# Fitting a nanobody to a Shewanella diguanylate cyclase

This site poses a problem of mixed chemistry: leucine, isoleucine, valine and methionine side chains lie close to acids and bases, across both strands and helices. A binder has to cover nonpolar surface without leaving buried charges unpaired. The target is a diguanylate cyclase from Shewanella, possibly just one domain of it, and the binder is a nanobody. All structures here are computer models, and every verdict on binding is a prediction drawn from them, not a measurement.

Target sequence: MFDIDNFKSINDRYGHHIGDLAIKAASKRTRRWLKKHDLVGRIGGEEFLIVLENTSKKEAYNIADRIRHGIETQVFQFDDVTVEFTISLGVAALNEHTTSLLGLMKQADDALYRAKFSGKNKVCLAA

Starting nanobody: QVQLVESGGGLVQAGASLRLSCAASGSGASGGVSQMGWYRQAPGKQRELVAAIITIFGLKNYADSVKGRFTISRDRAKNMVYLQMNSLKPEDTAVYYCNFQALRRGKIYESWGQGTQVTVSS

Here is the predicted structure of the unmutated complex.
């Protein structure tokens, strides 16, 4: 799971049109790091879910950190406006204690919360 | 609160088909990540997952015992989920429960239907 950092500030400063373009850019940039069968989808206003198949917890962390870094270092051009932003990510992987797919998503959401409240622009792993 | 209404249970012979329906209504039935599905409980056995569908991506999960025979589907406009049960066997006899789960602000909210009896005779 990931969330666009300070998204309200983007909307407040540049308007909702630029905010919508930032959402699209985040999704597009995320897909560049994903395999053909991997999934990315919007689940809220500025919140996204990524599903990686046949991927270890360590591999998922590395992919998440590449996505985070790729967005951090990109300067976005929207209608002659230059916008920079970051994302925070929470990562969970299946283990012997995972009983449901929704429970796995909750673990990722909890990790995303920690990333956001420990400084943003980072990846946190589920416990 | 989400309210779940099941229908379509009954008594059939082995090899027959049934279609179960579940309507979800009430506040909280939309938005975010949610799951709808079917669990079953035979007499003297634990309740087990039969099939589930997650709203995002339409991801489906089936118990091994029903793969290839049962199909879960969803009507998003009506907040309905369906279980098409083909090639029914006596071991499919159970009470079938509709289940709804939603992930909201780090919490899982869960609702259950009343259950509908499915009986498969040989």
């Amino acid at each position: 799971m990931f969330d666009i950092d300070n998204f309200k500030s983007i909307n407040d400063r540049y308007g909702h049109h630029i905010g919508d373009l930032a959402i699209k850019a985040a999704s597009k940039r995320t897909r560049r790091w994903l395999k053909k069968h991997d999934l990315v989808g919007r689940i809220g206003g500025e919140e996204f879910l990524i599903v990686l198949e046949n991927t270890s917890k360590k591999e998922a962390y590395n992919i998440a950190d590449r996505i985070r870094h790729g967005i951090e270092t990109q300067v976005f051009q929207f209608d002659d406006v230059t916008v920079e932003f970051t994302i925070s990510l929470g990562v969970a992987a299946l283990n012997e204690h995972t009983t449901s797919l929704l429970g796995l998503m909750k673990q990722a959401d909890d990790a995303l919360y920690r990333a956001k409240f420990s400084g943003k622009n980072k990846v946190c792993l589920a416990a | 609160q989400v309210q779940l209404v099941e229908s379509g249970g009954g008594l059939v012979q082995a090899g027959a088909s049934l279609r179960l329906s579940c309507a979800a209504s009430g506040s909280g039935a939309s938005g975010g990540v949610s799951q709808m599905g079917w669990y079953r409980q035979a007499p003297g056995k634990q309740r087990e997952l039969v099939a589930a569908i997650i709203t995002i991506f339409g991801l489906k999960n089936y118990a091994d015992s029903v793969k290839g025979r049962f199909t879960i589907s969803r009507d998003r406009a009506k907040n309905m989920v369906y279980l098409q049960m083909n090639s029914l066997k006596p071991e499919d006899t159970a009470v079938y429960y509709c289940n709804f789960q939603a992930l909201r602000r780090g919490k899982i909210y869960e609702s259950w239907g009343q259950g509908t009896q499915v009986t498969v005779s040989s």

Numbering runs sequentially along each chain, without an antibody scheme. Substitutions are always in the nanobody, mostly within its binding loops, CDR1 to CDR3. Each trial is compared with the parent sequence, the best design up to that point.

## Ile56 to Tyr, Leu59 to Tyr, Gly106 to Asp, Lys107 to Trp

What happens when aromatics and an acid arrive together? In CDR2, Ile56 rests on target Gly41, Ile43 and Leu49, while Leu59 grazes target Leu39 and Leu101. In CDR3, Gly106 makes backbone hydrogen bonds to target Lys106 and Asp109, and Lys107 has no steady partner.

The variant is predicted to bind far more weakly, and no reliable pose emerges. Crowding at position 56 or repulsion from target Asp109 could contribute, but neither is isolated.

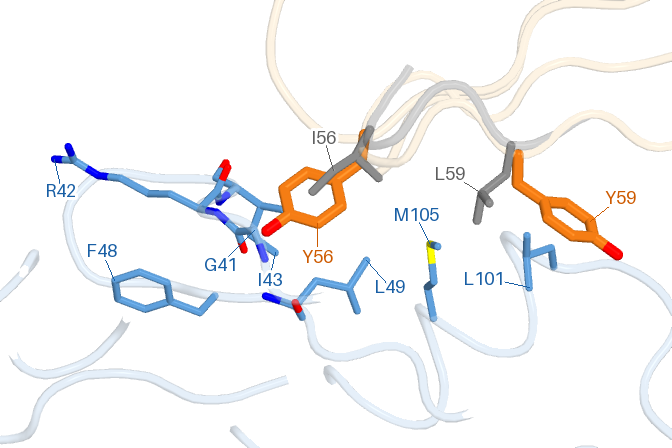
Ile56 to Tyr and Leu59 to Tyr, overlaid on the parent's pose near target Gly41, Ile43, Leu49 and Leu101, with old side chains gray, new ones orange and target residues blue. Dashes in these pictures mark polar contacts in a single prediction; the discussion ignores those that don't recur across predictions.

## Gly106 to Arg

How does a long, basic side chain fare here? Gly106 meets target Lys106 and Asp109 through backbone hydrogen bonds alone.

The substitution is expected to enhance affinity and joins the parent sequence. Arginine keeps those bonds and lies against target Asp109, Asp110 and Tyr113. It probably helps by covering more surface and bringing positive charge to an acidic stretch of helix.

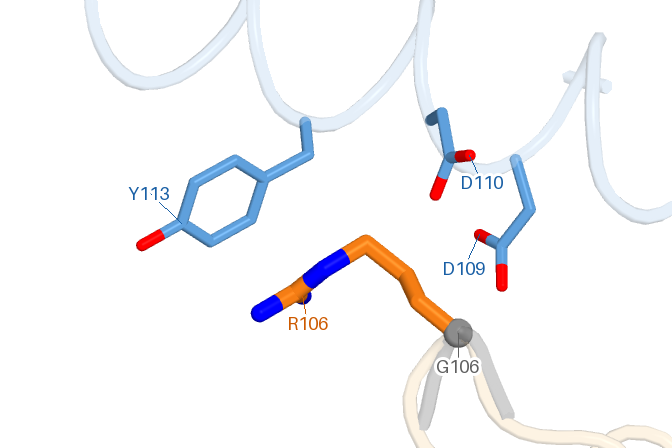
Gly106 to Arg, with target Asp109, Asp110 and Tyr113.

## Ile54 to Leu

Does side-chain branching matter in CDR2? Ile54 sits against target Leu101 and Met105.

Predicted binding is essentially unchanged, so the parent stays. Leucine keeps only the Met105 contact, suggesting some latitude in shape for a nonpolar residue of this size.

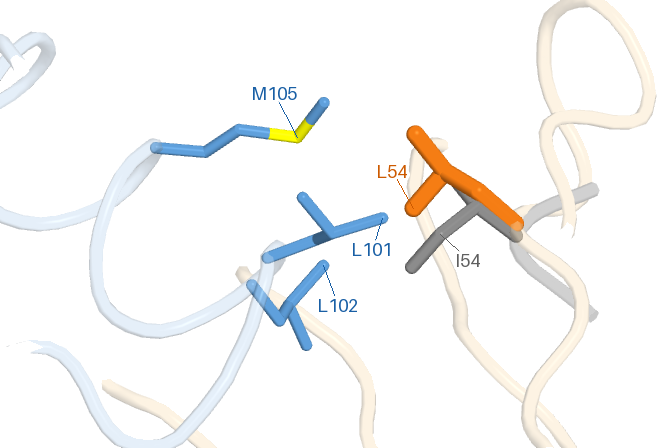
Ile54 to Leu, with target Leu101, Leu102 and Met105.

## Gly32 to Val, Leu59 to Phe

What does extra bulk do at two light contacts? Gly32 in CDR1 brushes target Ile43, and Leu59 brushes target Leu39.

Affinity is expected to stay about level, and neither substitution is kept. Valine now packs against Ile43 and phenylalanine against target Leu39 and Val51, so added contact need not bring a predicted gain.

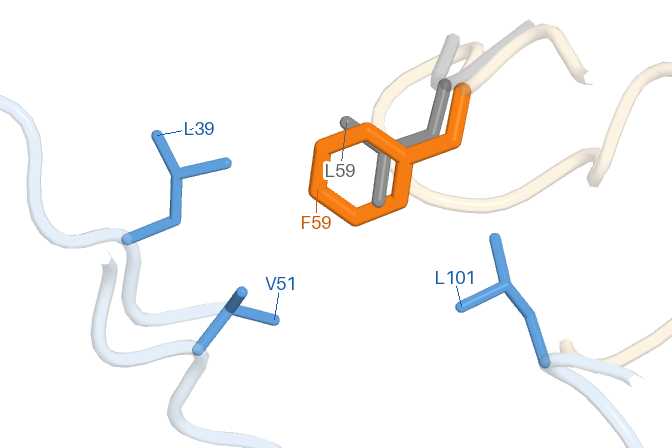
Leu59 to Phe, with target Leu39, Val51 and Leu101.

## Ser30 to Gly, Gln101 to Phe, Ile108 to Val, Tyr109 to Ile

How does the interface respond to reshaping CDR3 and trimming CDR1? Gln101 skims target Leu102, and Ile108 leans on target Leu102 and Lys106. Ser30 and Tyr109 make no lasting contact.

This is expected to be a weaker binder and is set aside. Phenylalanine reaches target Leu101 and Leu102, and valine keeps isoleucine's partners. Nanobody Gln35 gains target Leu101, and Arg106 forms a salt bridge with target Asp110 but stops packing on Asp109. Nanobody Leu103 also loses target Leu102. These mixed shifts identify no single cause.

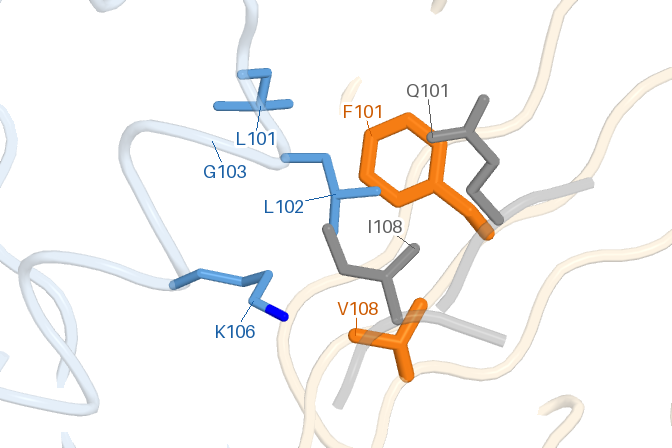
Ile108 to Val and Gln101 to Phe, with target Leu101, Leu102 and Lys106.

## Gly31 to Ala, Ser34 to Gly, Ile54 to Asp, Leu59 to His

What follows when CDR2 turns more polar while CDR1 also changes? Ile54 contacts target Leu101 and Met105. Ser34 and Leu59 lightly touch target Leu102 and Leu39, respectively, and Gly31 has no steady partner.

The set is predicted to weaken binding greatly, leaving no trustworthy pose. Burying aspartate against nonpolar residues is a plausible cost, though it is not tested alone.

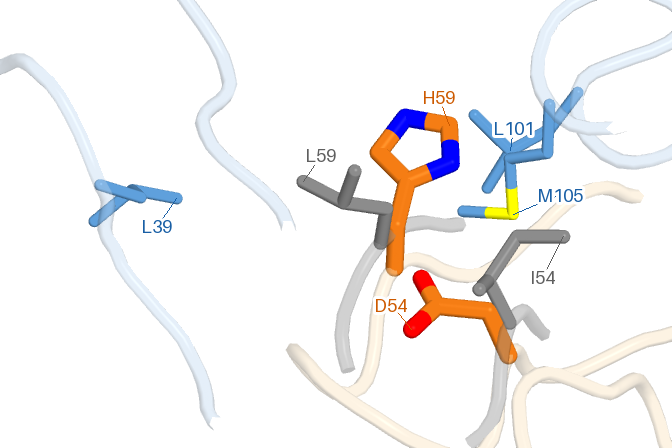
Ile54 to Asp and Leu59 to His, with target Leu39, Leu101 and Met105.

## Leu59 to Gly

What does removing this side chain do? Leu59 makes only glancing contact with target Leu39.

Affinity is expected to fall sharply, and the model cannot place the nanobody with confidence. So light a contact hardly explains the loss. Leucine may support the shape of CDR2, a job that phenylalanine could also do but flexible glycine could not.

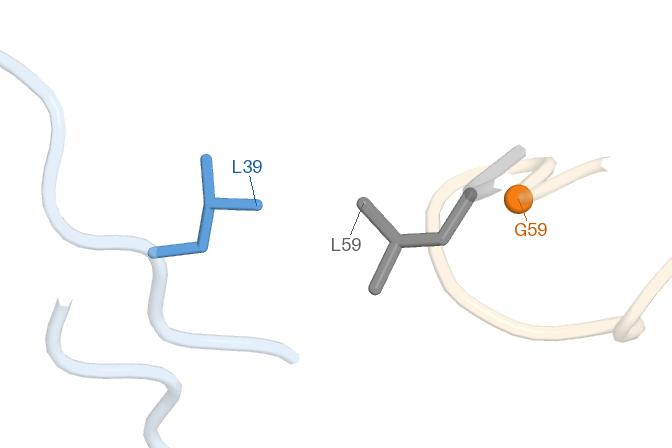
Leu59 to Gly, with target Leu39.

## Val33 to Tyr, Ile54 to Phe, Phe57 to Tyr, Leu59 to Asp

How do larger rings and an acid suit the nonpolar surface? Val33 in CDR1 touches target Ile43 and Leu102, Ile54 meets target Leu101 and Met105, and Leu59 grazes target Leu39. Phe57 spreads over the target's strands at Leu39, Val40, Gly41, Leu49 and Val51.

The result is expected to be a much weaker binder, with no dependable pose. Crowding, a buried hydroxyl or the loss of Leu59 could each be responsible.

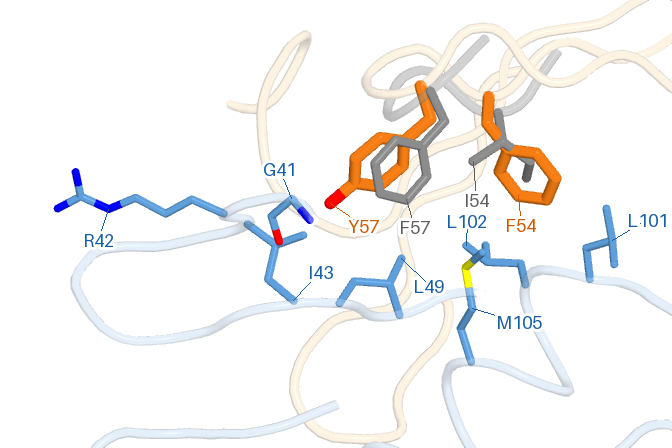
Phe57 to Tyr and Ile54 to Phe, overlaid on the parent's pose near target Gly41, Ile43, Leu49, Leu101 and Met105.

## Gly31 to Pro

What does stiffening CDR1 do? Gly31 has no regular contact with the target.

The variant is predicted to bind about as tightly as the parent, which stays. Proline brushes target Ile43, while nanobody Leu59 gains target Val51 and Gln101 settles against target Leu102. The loop appears to tolerate the restraint.

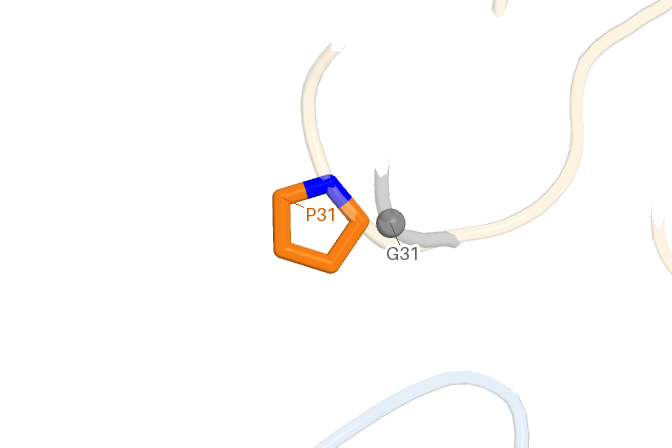
Gly31 to Pro, with no target residue near enough to draw.

## Gly31 to Pro, Val33 to Phe, Phe57 to Asn, Ile108 to Tyr

What if proline comes with a redistribution of aromatic rings? Gly31 lacks a steady partner, Val33 touches target Ile43 and Leu102, Phe57 covers the strands around target Leu39 and Leu49, and Ile108 meets target Leu102 and Lys106.

The combination is expected to reduce affinity severely and gives no reliable pose. Proline alone is tolerated, so suspicion falls on the lost Phe57 ring or the added bulk at 33 and 108.

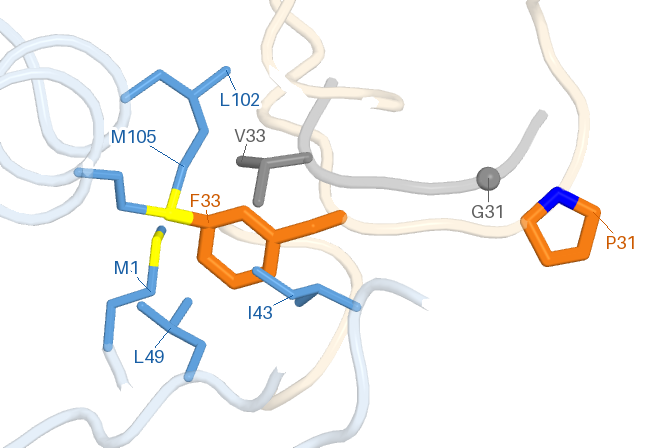
Val33 to Phe and Gly31 to Pro, with target Ile43, Leu49, Leu102 and Met105.

## Ser34 to Asn

How does a larger polar residue fare in CDR1? Ser34 just reaches target Leu102.

The variant is predicted to bind more tightly and becomes the parent. Asparagine has no steady target contact, but nanobody Gln101 now packs against Leu102. That contact also appears with Gly31 to Pro, without benefit, so the explanation may lie in loop shape.

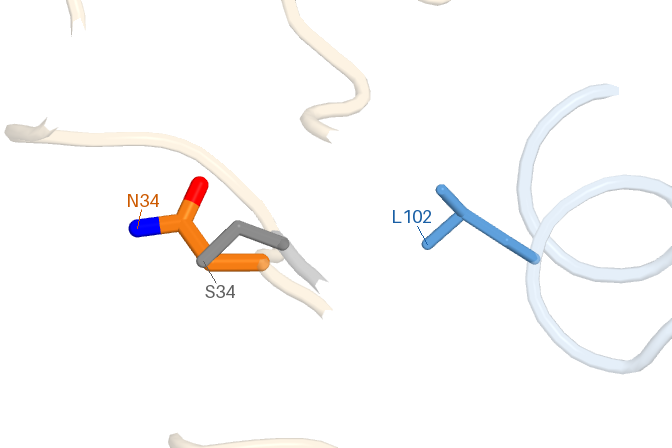
Ser34 to Asn, with target Leu102.

## Tyr109 to Thr

What does shrinking an outlying CDR3 residue do? Tyr109 makes no consistent contact with the target.

The substitution is predicted to strengthen binding and is kept. Threonine makes no steady contact either, so the contacts leave this gain unexplained.

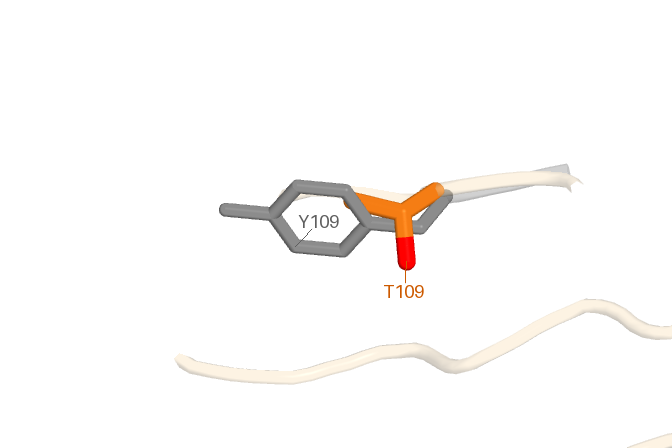
Tyr109 to Thr, with no target residue near enough to draw.

## Gly32 to Val, Leu103 to Ser

What comes of adding bulk to CDR1 while removing it from CDR3? Gly32 now shares a backbone hydrogen bond with target Ile43, and Leu103 rests on target Leu102, Met105 and Lys106.

The pair is predicted to bind far more weakly, with no credible pose. Val32 was tolerated in an earlier background, making lost leucine packing the likelier cause, though valine might also disturb the backbone bond.

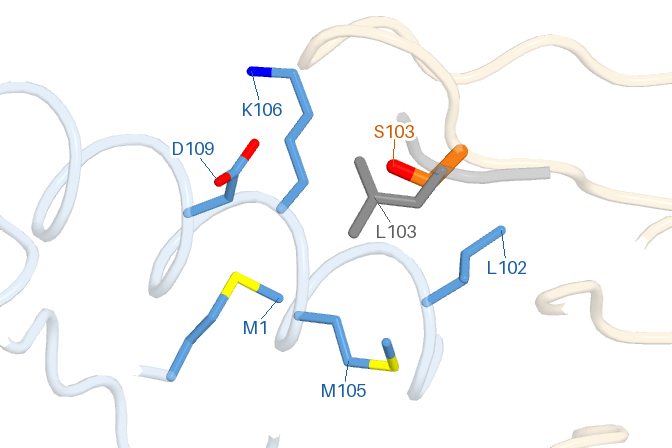
Leu103 to Ser, with target Leu102, Met105, Lys106 and Asp109.

## Gly31 to Pro, Gln35 to Ile, Ile54 to Leu, Ala102 to Arg

How do substitutions across all three loops combine? Gly31 grazes target Ile43. Gln35 packs against target Leu102, which Ala102 only brushes, and Ile54 now contacts target Leu101, Leu102 and Met105.

This is expected to be a stronger binder, and all four substitutions are carried forward. Ile35 covers target Leu101 and Leu102, Pro31 and Leu54 touch only lightly, and Arg102 has no steady partner. Nanobody Leu59, Asn61 and Leu103 gain target Leu39, Leu101 and Asp109, respectively. Meanwhile, Val33 loses target Ile43, and both Val33 and Leu103 lose target Leu102. Replacing an amide with hydrocarbon beside the target's leucines is a plausible benefit, but it is not isolated.

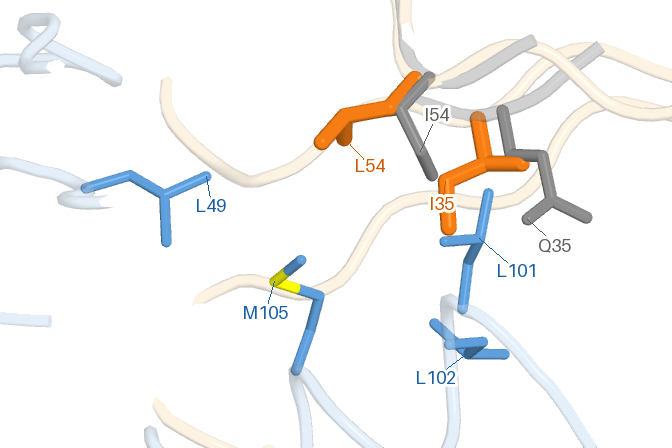
Ile54 to Leu and Gln35 to Ile, with target Leu49, Leu101, Leu102 and Met105.

## Gly28 to Ile, Ile108 to Val

What happens when CDR1 gains a side chain and CDR3 loses a methyl group? Gly28 has no steady partner, while Ile108 contacts target Leu102 and Lys106.

The pair is expected to enhance affinity and is kept. Val108 retains both partners, Ile28 finds none, and nanobody Val33 regains target Ile43. A small loop adjustment may be responsible. Val108 also appears in an earlier variant predicted to bind more weakly, so it cannot take the credit alone.

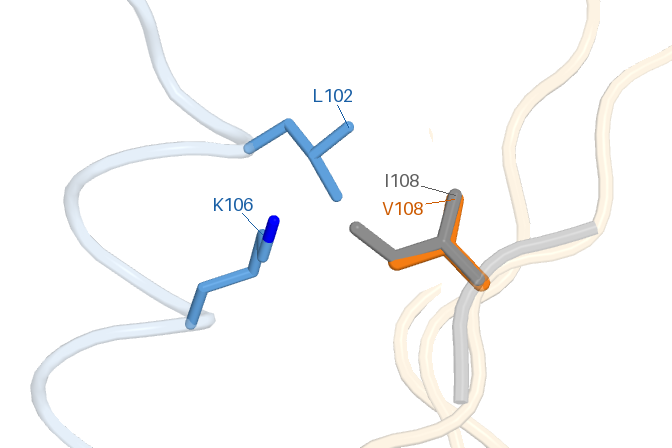
Ile108 to Val, with target Leu102 and Lys106.

## The resulting design

This last variant is the best overall. It has a confidently modelled interface and is predicted to bind far more tightly than the starting nanobody.

Final nanobody: QVQLVESGGGLVQAGASLRLSCAASGSIASPGVNIMGWYRQAPGKQRELVAAILTIFGLKNYADSVKGRFTISRDRAKNMVYLQMNSLKPEDTAVYYCNFQRLRRRKVTESWGQGTQVTVSS

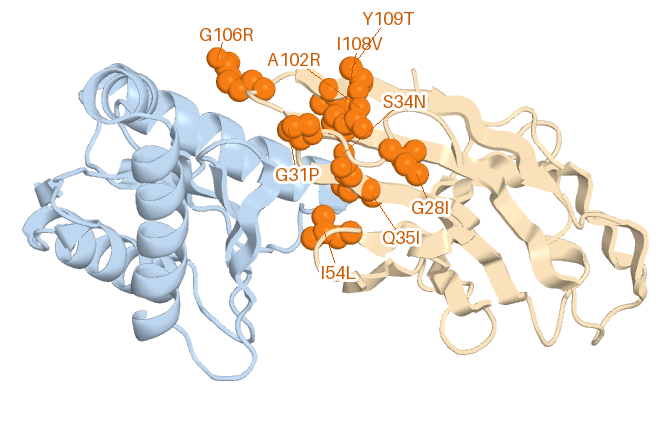
The whole final complex, with the target pale blue, the nanobody pale orange and side chains that differ from the start as orange spheres.

## What this target wants

The predictions favor nonpolar coverage of both the strands and the neighboring helix. On the strands, nanobody Phe57 spans target Leu39 to Gly41, Leu49 and Val51, flanked by Ile56 and Leu59, while Gly32 hydrogen-bonds to the backbone of target Ile43. Along the helix, the aliphatic nanobody residues Val33, Ile35, Leu103 and Val108 together cover target Leu101, Leu102, Met105 and Lys106.

Positive charge appears to suit the acidic border. Nanobody Arg106, the best-supported gain in direct contact, forms a salt bridge with target Asp110 and rests against Asp109 and Tyr113. Nanobody Arg104 pairs with target Glu47, and Arg105 with target Asp3 and Glu46 despite the nearby target Lys116, though neither arginine is varied. Asn34 and Thr109 in the nanobody are also favored, apparently indirectly.

The clearest thing to avoid is glycine at nanobody position 59. More tentatively, since the evidence comes from combined substitutions, the predictions disfavor polar replacements at 54, 57, 59 and 103, large rings at 33, 54, 56 and 108, and an acid at 106.